# Editing a minibinder against a YprB ribonuclease H-like protein

The binder covers a surface of helices, strands and loops on a YprB ribonuclease H-like domain-containing protein from unclassified Elusimicrobiota, where aromatic and aliphatic side chains lie among charged ones. All structures and binding outcomes here come from computer prediction, not from laboratory measurement.

Target sequence, possibly one domain of the protein: MGDDSTKFSKLTPGTTAGDTAYLDIETNWDRQITVIGIHHEVRGTVQLVRPHITREGLLSALEGIGRIVTYGGATFDLPCIHRALGVDLKLRYMHLDLQYPCRKKNLKGGLKRVEVLLGIHRDSEGMTGLDALRLWQEYEAGSQEALEALLRYNRDDIENLPIIERKVAAHTP

Starting binder, a 72-residue minibinder with three helices: DLSEWGFSEEELESVREFDAAMLKFDRLLEKIIEEYSDDPEIKRKAQALLFTRKDNADEFMDEFVALILSIQ

A model of the two together, with the target as the first chain:
């Protein structure tokens, strides 16, 4: 009876790239979540934006996913989501924090430095998490252009994660 | 899921210890933010450290110690 693999596909660790969600959040200065970005290489990118971030919206965006990949999310993104929405994603999904594979291969210094070391280019160079904080403040002050820039920054981060994952897997220290 | 990346059990324990320590630093920074809520310079520095750790964990400890010394 019953191959249980389809029943547990969204809870099954280490499957294909099609089962992986690449996740990154943005916050304001008080660490309230402003954006949750979720990238799936087949389905595309979904960005949940404050005040429309809900537990149900997050879980819907992650439907059918077996694995979540982040950079630095074990100690920042996932705890923030748990605090804000009451969902402990580490208990529901396999989680890979690319920070540790990168560091094991001597790829250190933060996400932007790791991208440089791996030869990954982004057009929106020079932006940091502190710039993301400033852009949200500008959006709250009325700048729709700032929100668009923040969303682009977040999208670049999550869409680069699968590239980083593949390159670090092949990297020889 | 780090076992697929060649992490030994000893290395996995080190990762768990590192994660726990980082979360403890977050709690300490949150306490500083609350304790010094009426001092915007200290509050902002502590808030920035919560983000600096994600962007550049290697420099976090030096900046954290500098903050602690500045409020003593």
């Amino acid at each position: 009876m019953g191959d249980d693999s389809t029943k547990f596909s969204k809870l099954t660790p280490g499957t294909t790239a099609g089962d992986t969600a690449y996740l990154d959040i943005e916050t304001n200065w008080d660490r309230q979540i402003t954006v949750i970005g979720i990238h799936h290489e087949v389905r595309g990118t979904v960005q949940l934006v404050r005040p429309h971030i809900t537990r149900e919206g997050l879980l819907s965006a992650l439907e059918g996913i077996g694995r979540i990949v982040t950079y630095g999310g074990a100690t920042f993104d996932l705890p923030c989501i748990h605090r804000a929405l009451g969902v402990d994603l580490k208990l529901r999904y396999m989680h890979l924090d690319l920070q540790y594979p990168c560091r094991k291969k001597n790829l250190k210094g933060g996400l932007k430095r790791v991208e440089v070391l791996l030869g990954i280019h982004r057009d929106s160079e020079g932006m940091t998490g502190l710039d993301a904080l400033r852009l949200w403040q500008e959006y709250e002050a009325g700048s729709q252009e700032a929100l668009e820039a923040l969303l682009r920054y977040n999208r670049d981060d999550i869409e680069n994660l699968p590239i980083i994952e593949r390159k670090v897997a092949a990297h020889t220290p | 899921d780090l076992s697929e990346w060649g992490f030994s059990e000893e290395e996995l324990e080190s990762v768990r210890e590192f994660d726990a320590a980082m979360l403890k630093f977050d709690r300490l920074l949150e306490k500083i933010i609350e304790e010094y809520s009426d001092d915007p310079e200290i509050k902002r520095k502590a808030q920035a450290l919560l983000f600096t750790r994600k962007d550049n964990a290697d420099e976090f400890m030096d900046e954290f110690v500098a903050l602690i010394l500045s409020i003593q």

Each trial edits the current lead, the best binder so far.

## Trial 1: Leu28Ile

Would Leu28Ile make a stronger or a weaker candidate for binding the target?

Prediction: Stronger, it seems, and the edit is kept. Neither side chain at this helix 1 position holds a lasting contact with the target. Binder Asn56 newly meets target Gly109, but the contacts offer no direct explanation.

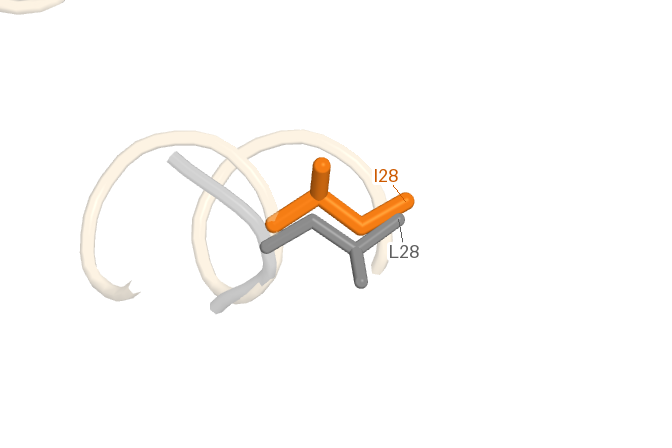
Leu28Ile, with the old side chain gray and the new one orange; target residues, blue in these close-ups, are too distant to appear. Dashes in these pictures mark polar contacts in a single prediction; the description keeps to bonds found in a majority of the models.

## Trial 2: Phe51Leu

Is any binding penalty expected from Phe51Leu?

Prediction: None; it's a bonus, and the edit is kept. In helix 2, phenylalanine rests against target Phe76 and Leu133. Leucine retains both and adds target Trp29 and Arg31. Binder Thr52 now reaches target Gly129 and Leu130, and binder Lys54 meets target Gly72, although binder Asp26 loses its salt bridge to target Arg31. The smaller hydrophobic side chain may let the helix settle more snugly.

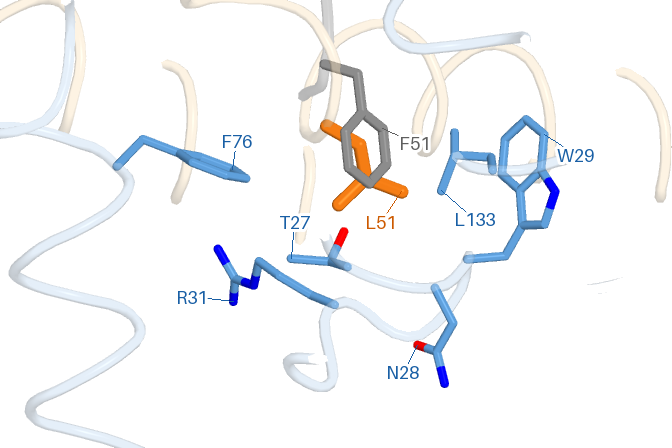
Phe51Leu among target residues including Trp29, Arg31, Phe76 and Leu133.

## Trial 3: Gln47Asn

How does Gln47Asn fare against the target compared with the current lead?

Prediction: It fares far worse and is dropped. The helix 2 glutamine lies against target Trp29 and hydrogen-bonds to its backbone. Asparagine still touches Trp29 but loses the bond, and binder Lys54 leaves target Phe76. A side chain one carbon shorter may fit this spot poorly.

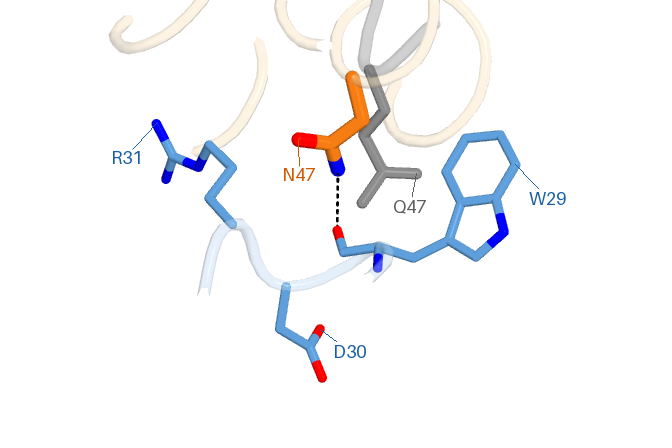
Gln47Asn beside target Trp29, Asp30 and Arg31.

## Trial 4: Trp5Met/Asp55Asn

Which direction does modelled binding move with Trp5Met/Asp55Asn?

Prediction: Sharply downward, so the lead stands. In the binder's opening loop, Trp5 spans target Pro13, Leu96, Pro101, Glu165, Val168 and Ala169. Methionine retains only Leu96 and Pro101. Position 55, in helix 2, merely grazes the target in either form. Losing the broad ring is the likelier cause, though the edits come together.

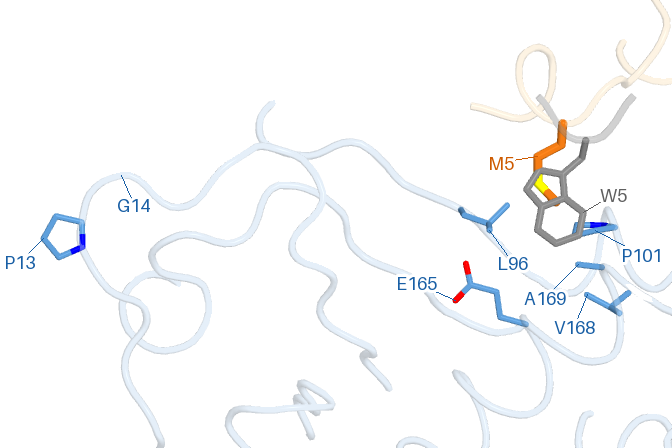
Trp5Met among target residues including Leu96, Pro101, Glu165, Val168 and Ala169.

## Trial 5: Leu51Asn/Asn56Val

Hypothetically, would Leu51Asn/Asn56Val make this binder worse or better at binding the target?

Prediction: Far worse, and both edits are discarded. Asn51 hydrogen-bonds to the backbone of target Trp29 and still touches target Leu133, but gives up leucine's packing against target Trp29, Arg31 and Phe76. Loop position 56 only skims the target before and after. New polar contacts elsewhere do not rescue the design. A polar group may suit the largely hydrophobic site around position 51 badly, but neither edit is isolated.

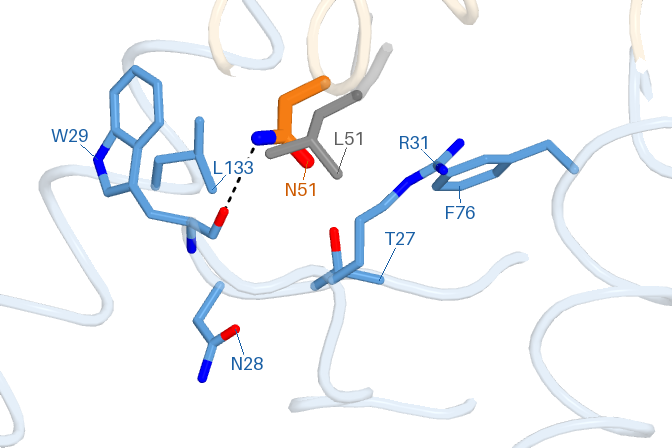
Leu51Asn near target Trp29, Arg31, Phe76 and Leu133.

## Trial 6: Ala48Ile/Met61Leu

Would Ala48Ile/Met61Leu be a stronger or a weaker candidate?

Prediction: Neither; it seems equivalent, and the lead stays. In helix 2, Ile48 keeps alanine's contact with target Trp29 and adds target Leu130, which binder Thr52 gives up. Position 61, in helix 3, has no persistent target contact with either side chain.

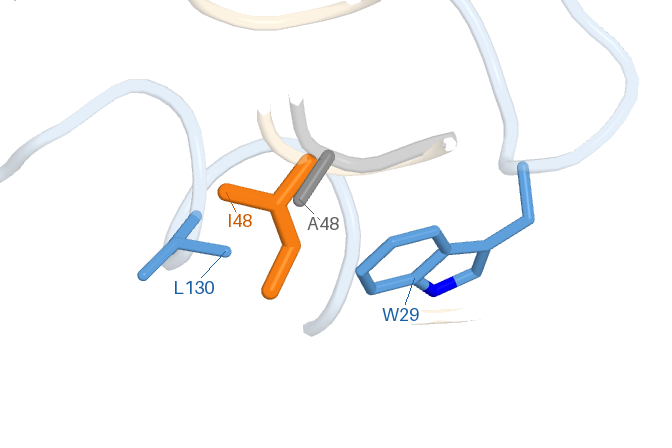
Ala48Ile with target Trp29 and Leu130.

## Trial 7: Arg53Leu

Is any binding penalty expected from Arg53Leu?

Prediction: Yes, a large one, and the edit is dropped. The helix 2 arginine hydrogen-bonds to both the backbone and the side chain of target Thr75. Leucine cannot do this and loses touch with the target. The binder shifts, forming some new contacts while its Trp5, Phe7 and Phe18 part from target Glu165, Pro101 and Tyr100, respectively. Arginine probably helps hold the whole binder in position.

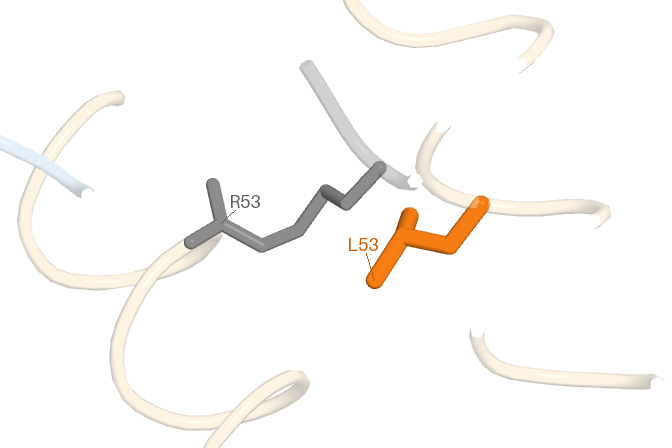
Arg53Leu, with the old binder laid onto the new pose and no target residue near enough to draw.

## Trial 8: Ala48Ile

How does Ala48Ile alone fare compared with the current lead?

Prediction: It fares about equally and is not adopted. Isoleucine again adds target Leu130 to the existing contact with target Trp29. The extra hydrophobic contact brings no clear predicted gain by itself.

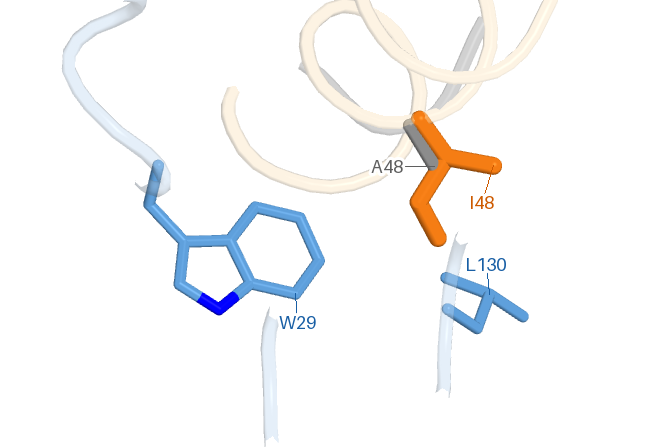
Ala48Ile next to target Trp29 and Leu130.

## Trial 9: Asp19Val

Which direction does modelled binding move with Asp19Val?

Prediction: Downward, so aspartate stays. In helix 1, it touches target Thr75 and hydrogen-bonds to target Tyr100. Valine keeps only the Thr75 contact, and binder Arg53 also loses its bond to that threonine's side chain. The tyrosine hydroxyl appears to favor a polar partner here.

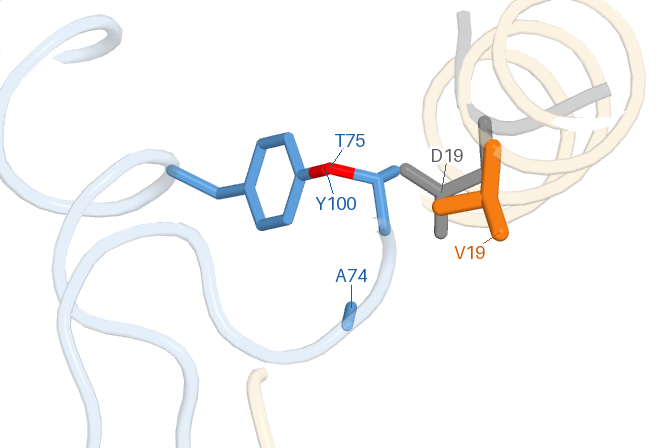
Asp19Val with target Ala74, Thr75 and Tyr100.

## Trial 10: Asp26Ala/Ala48Ile

Hypothetically, would Asp26Ala/Ala48Ile make binding worse or better?

Prediction: Better, and both edits are carried forward. Asp26, in helix 1, only brushes target Thr75, and alanine stands clear. Ile48 touches target Trp29 and Leu130 as before. Binder Glu30 gains a salt bridge to target Arg83, and binder Asp19 settles against target Tyr100. Binder Arg53 meets target Phe76 while losing its bond to the side chain of target Thr75.

Because Ala48Ile alone is neutral, the gain points to Asp26Ala, by itself or in concert with isoleucine. Removing a charge that lacks a steady partner may help its neighbors engage.

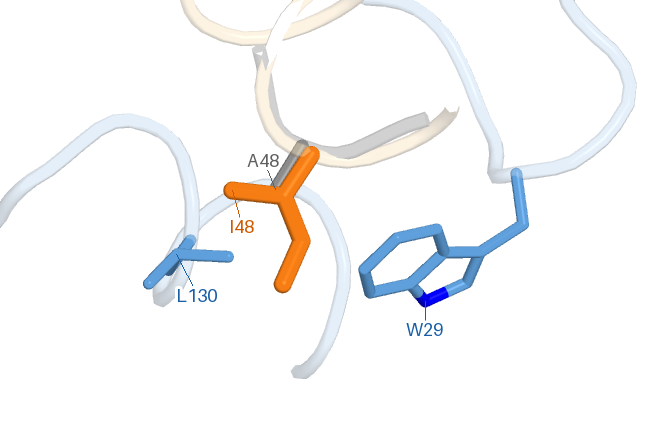
Ala48Ile alongside target Trp29 and Leu130.

## Trial 11: Phe7Met/Glu11Pro

Would Phe7Met/Glu11Pro be a stronger or a weaker candidate?

Prediction: Weaker, it seems, and the pair is dropped. Phe7, in the opening loop, lies against target Tyr100, Pro101 and Lys104, while Glu11, in helix 1, forms a salt bridge with that lysine. Neither replacement keeps these contacts, and binder Leu2 also leaves target Tyr100 and Pro101. The lost ring, the lost charge or proline's backbone constraint could each contribute.

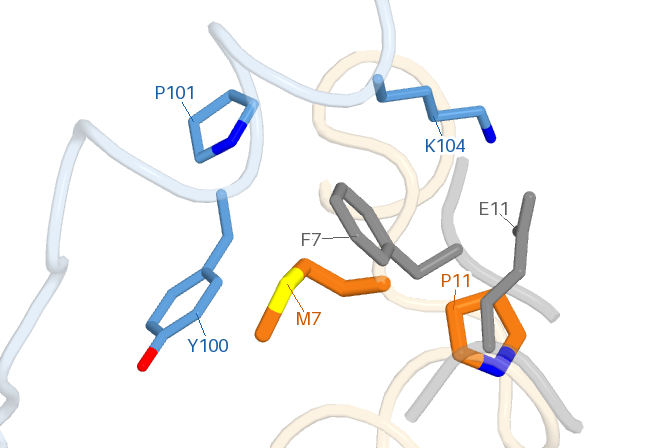
Phe7Met/Glu11Pro with target Tyr100, Pro101 and Lys104.

## Trial 12: Phe18Gln

Is any binding penalty expected from Phe18Gln?

Prediction: None, and no bonus either, so the lead is unchanged. This helix 1 position trades packing against target Tyr100 for a hydrogen bond to target Arg103. Binder Asp58 loses its salt bridge to that arginine, while binder Asp55 gains one to target Lys112. The exchanges may roughly cancel.

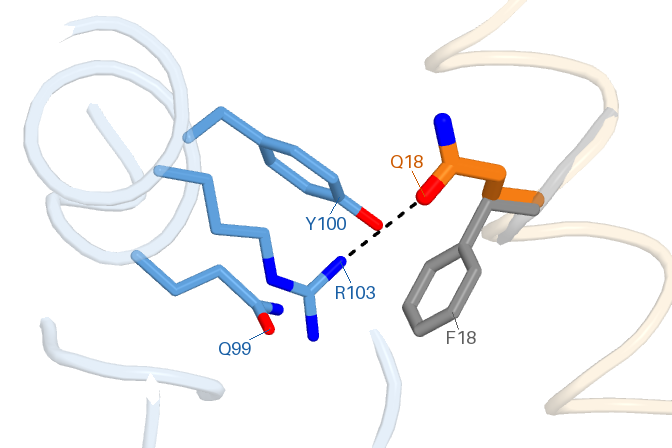
Phe18Gln near target Gln99, Tyr100 and Arg103.

## Trial 13: Arg44Ile/Asp55Asn

How does Arg44Ile/Asp55Asn fare compared with the current lead?

Prediction: It fares about equally and is set aside. In helix 2, Ile44 touches target Trp29 as arginine does. Asn55 loses aspartate's hydrogen bond to the backbone of target Gly129 and only skims the nearby surface. Tolerance of Asp55Asn here adds to the suspicion that Trp5Met causes the loss in trial 4.

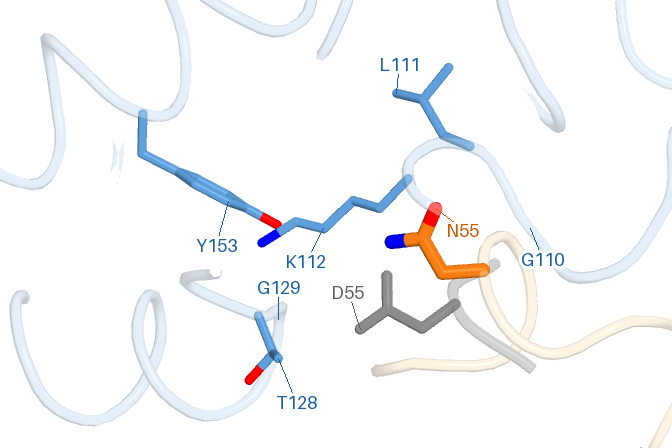
Asp55Asn among target residues including Gly110, Leu111 and Gly129.

## Trial 14: Phe18Met

Which direction does modelled binding move with Phe18Met?

Prediction: Nowhere; it stays about flat, and phenylalanine remains. Methionine preserves the contact with target Tyr100. Together with the glutamine result, this suggests that position 18 does not need an aromatic ring.

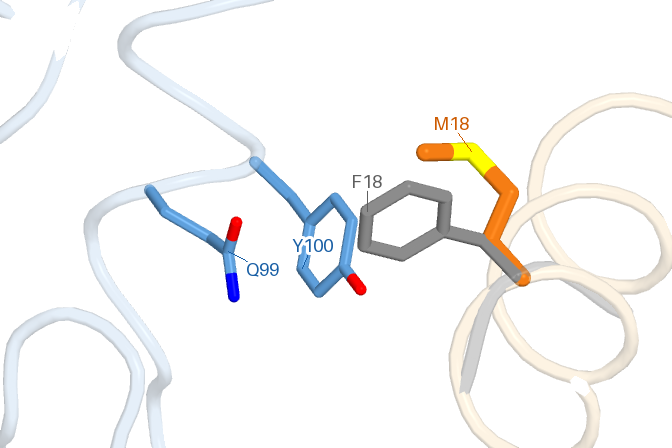
Phe18Met beside target Gln99 and Tyr100.

## Trial 15: Leu23Met

Hypothetically, would Leu23Met make binding worse or better?

Prediction: Neither, so the lead holds. In helix 1, methionine keeps leucine's contact with target Thr75 and extends to target Pro79. Either hydrophobic side chain seems adequate.

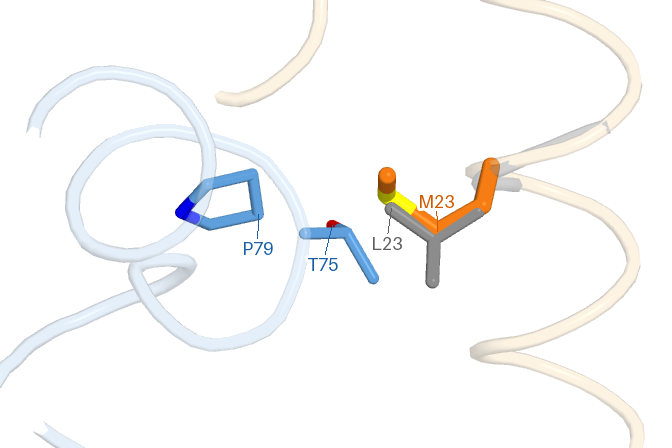
Leu23Met with target Thr75 and Pro79.

## Trial 16: Gln47Glu

Would Gln47Glu be a stronger or a weaker candidate?

Prediction: Neither; it seems equivalent, and glutamine stays. Glutamate still lies against target Trp29 but lacks the hydrogen bond to its backbone. That bond alone is therefore unlikely to explain the large loss with asparagine. Length, which glutamate shares with glutamine, may matter more.

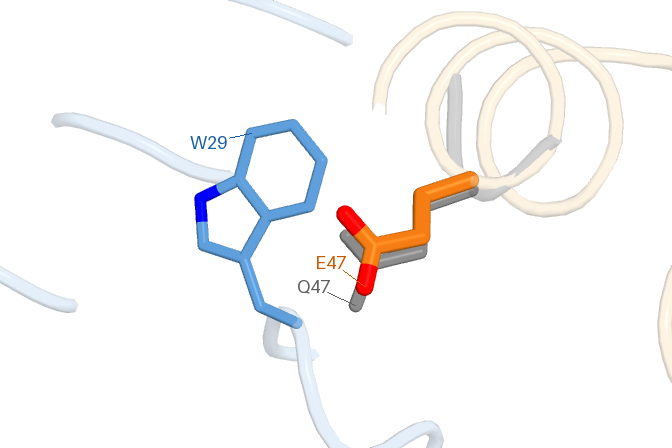
Gln47Glu beside target Trp29.

## The final design

The best design comes from trial 10 and carries Asp26Ala/Leu28Ile/Ala48Ile/Phe51Leu. It is predicted to bind far better than the starting binder, with a confidently modelled interface.

Final sequence: DLSEWGFSEEELESVREFDAAMLKFARILEKIIEEYSDDPEIKRKAQILLLTRKDNADEFMDEFVALILSIQ

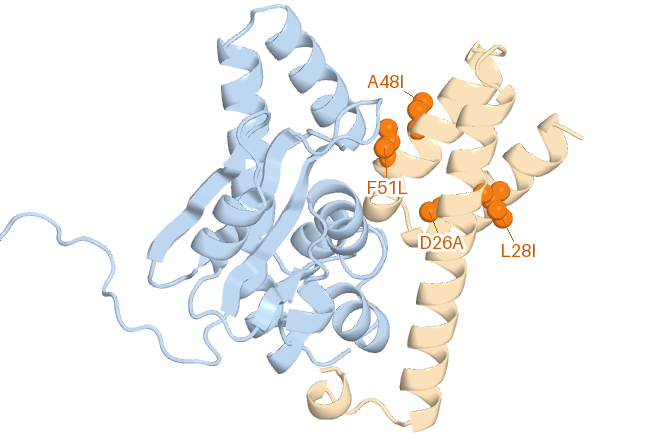
The final complex, with the target pale blue, the binder pale orange and the side chains that differ from the start as orange spheres.

## What this target wants from a binder

Along binder helix 2, the predictions favor leucine at 51 against target Trp29, Arg31 and Leu133, a side chain of glutamine's length at 47, and arginine at 53 to bond with the backbone of target Thr75. Binder Lys54 pairs with target Asp24 and Asp77, though no trial tests it.

In helix 1, they favor a hydrogen-bonding aspartate at 19 facing target Tyr100, isoleucine at 28, and alanine at 26 in the company of Ile48. Paired edits suggest keeping binder Trp5 and Phe7 as aromatic cover around target Pro101, with binder Glu11 opposite target Lys104. Binder positions 18 and 23 accept the alternatives tried, as do 44 and 55 when changed together.

The predictions argue against shortening position 47, replacing the polar groups at 19 or 53 with hydrocarbon and, less certainly, shrinking Trp5 or making position 51 polar.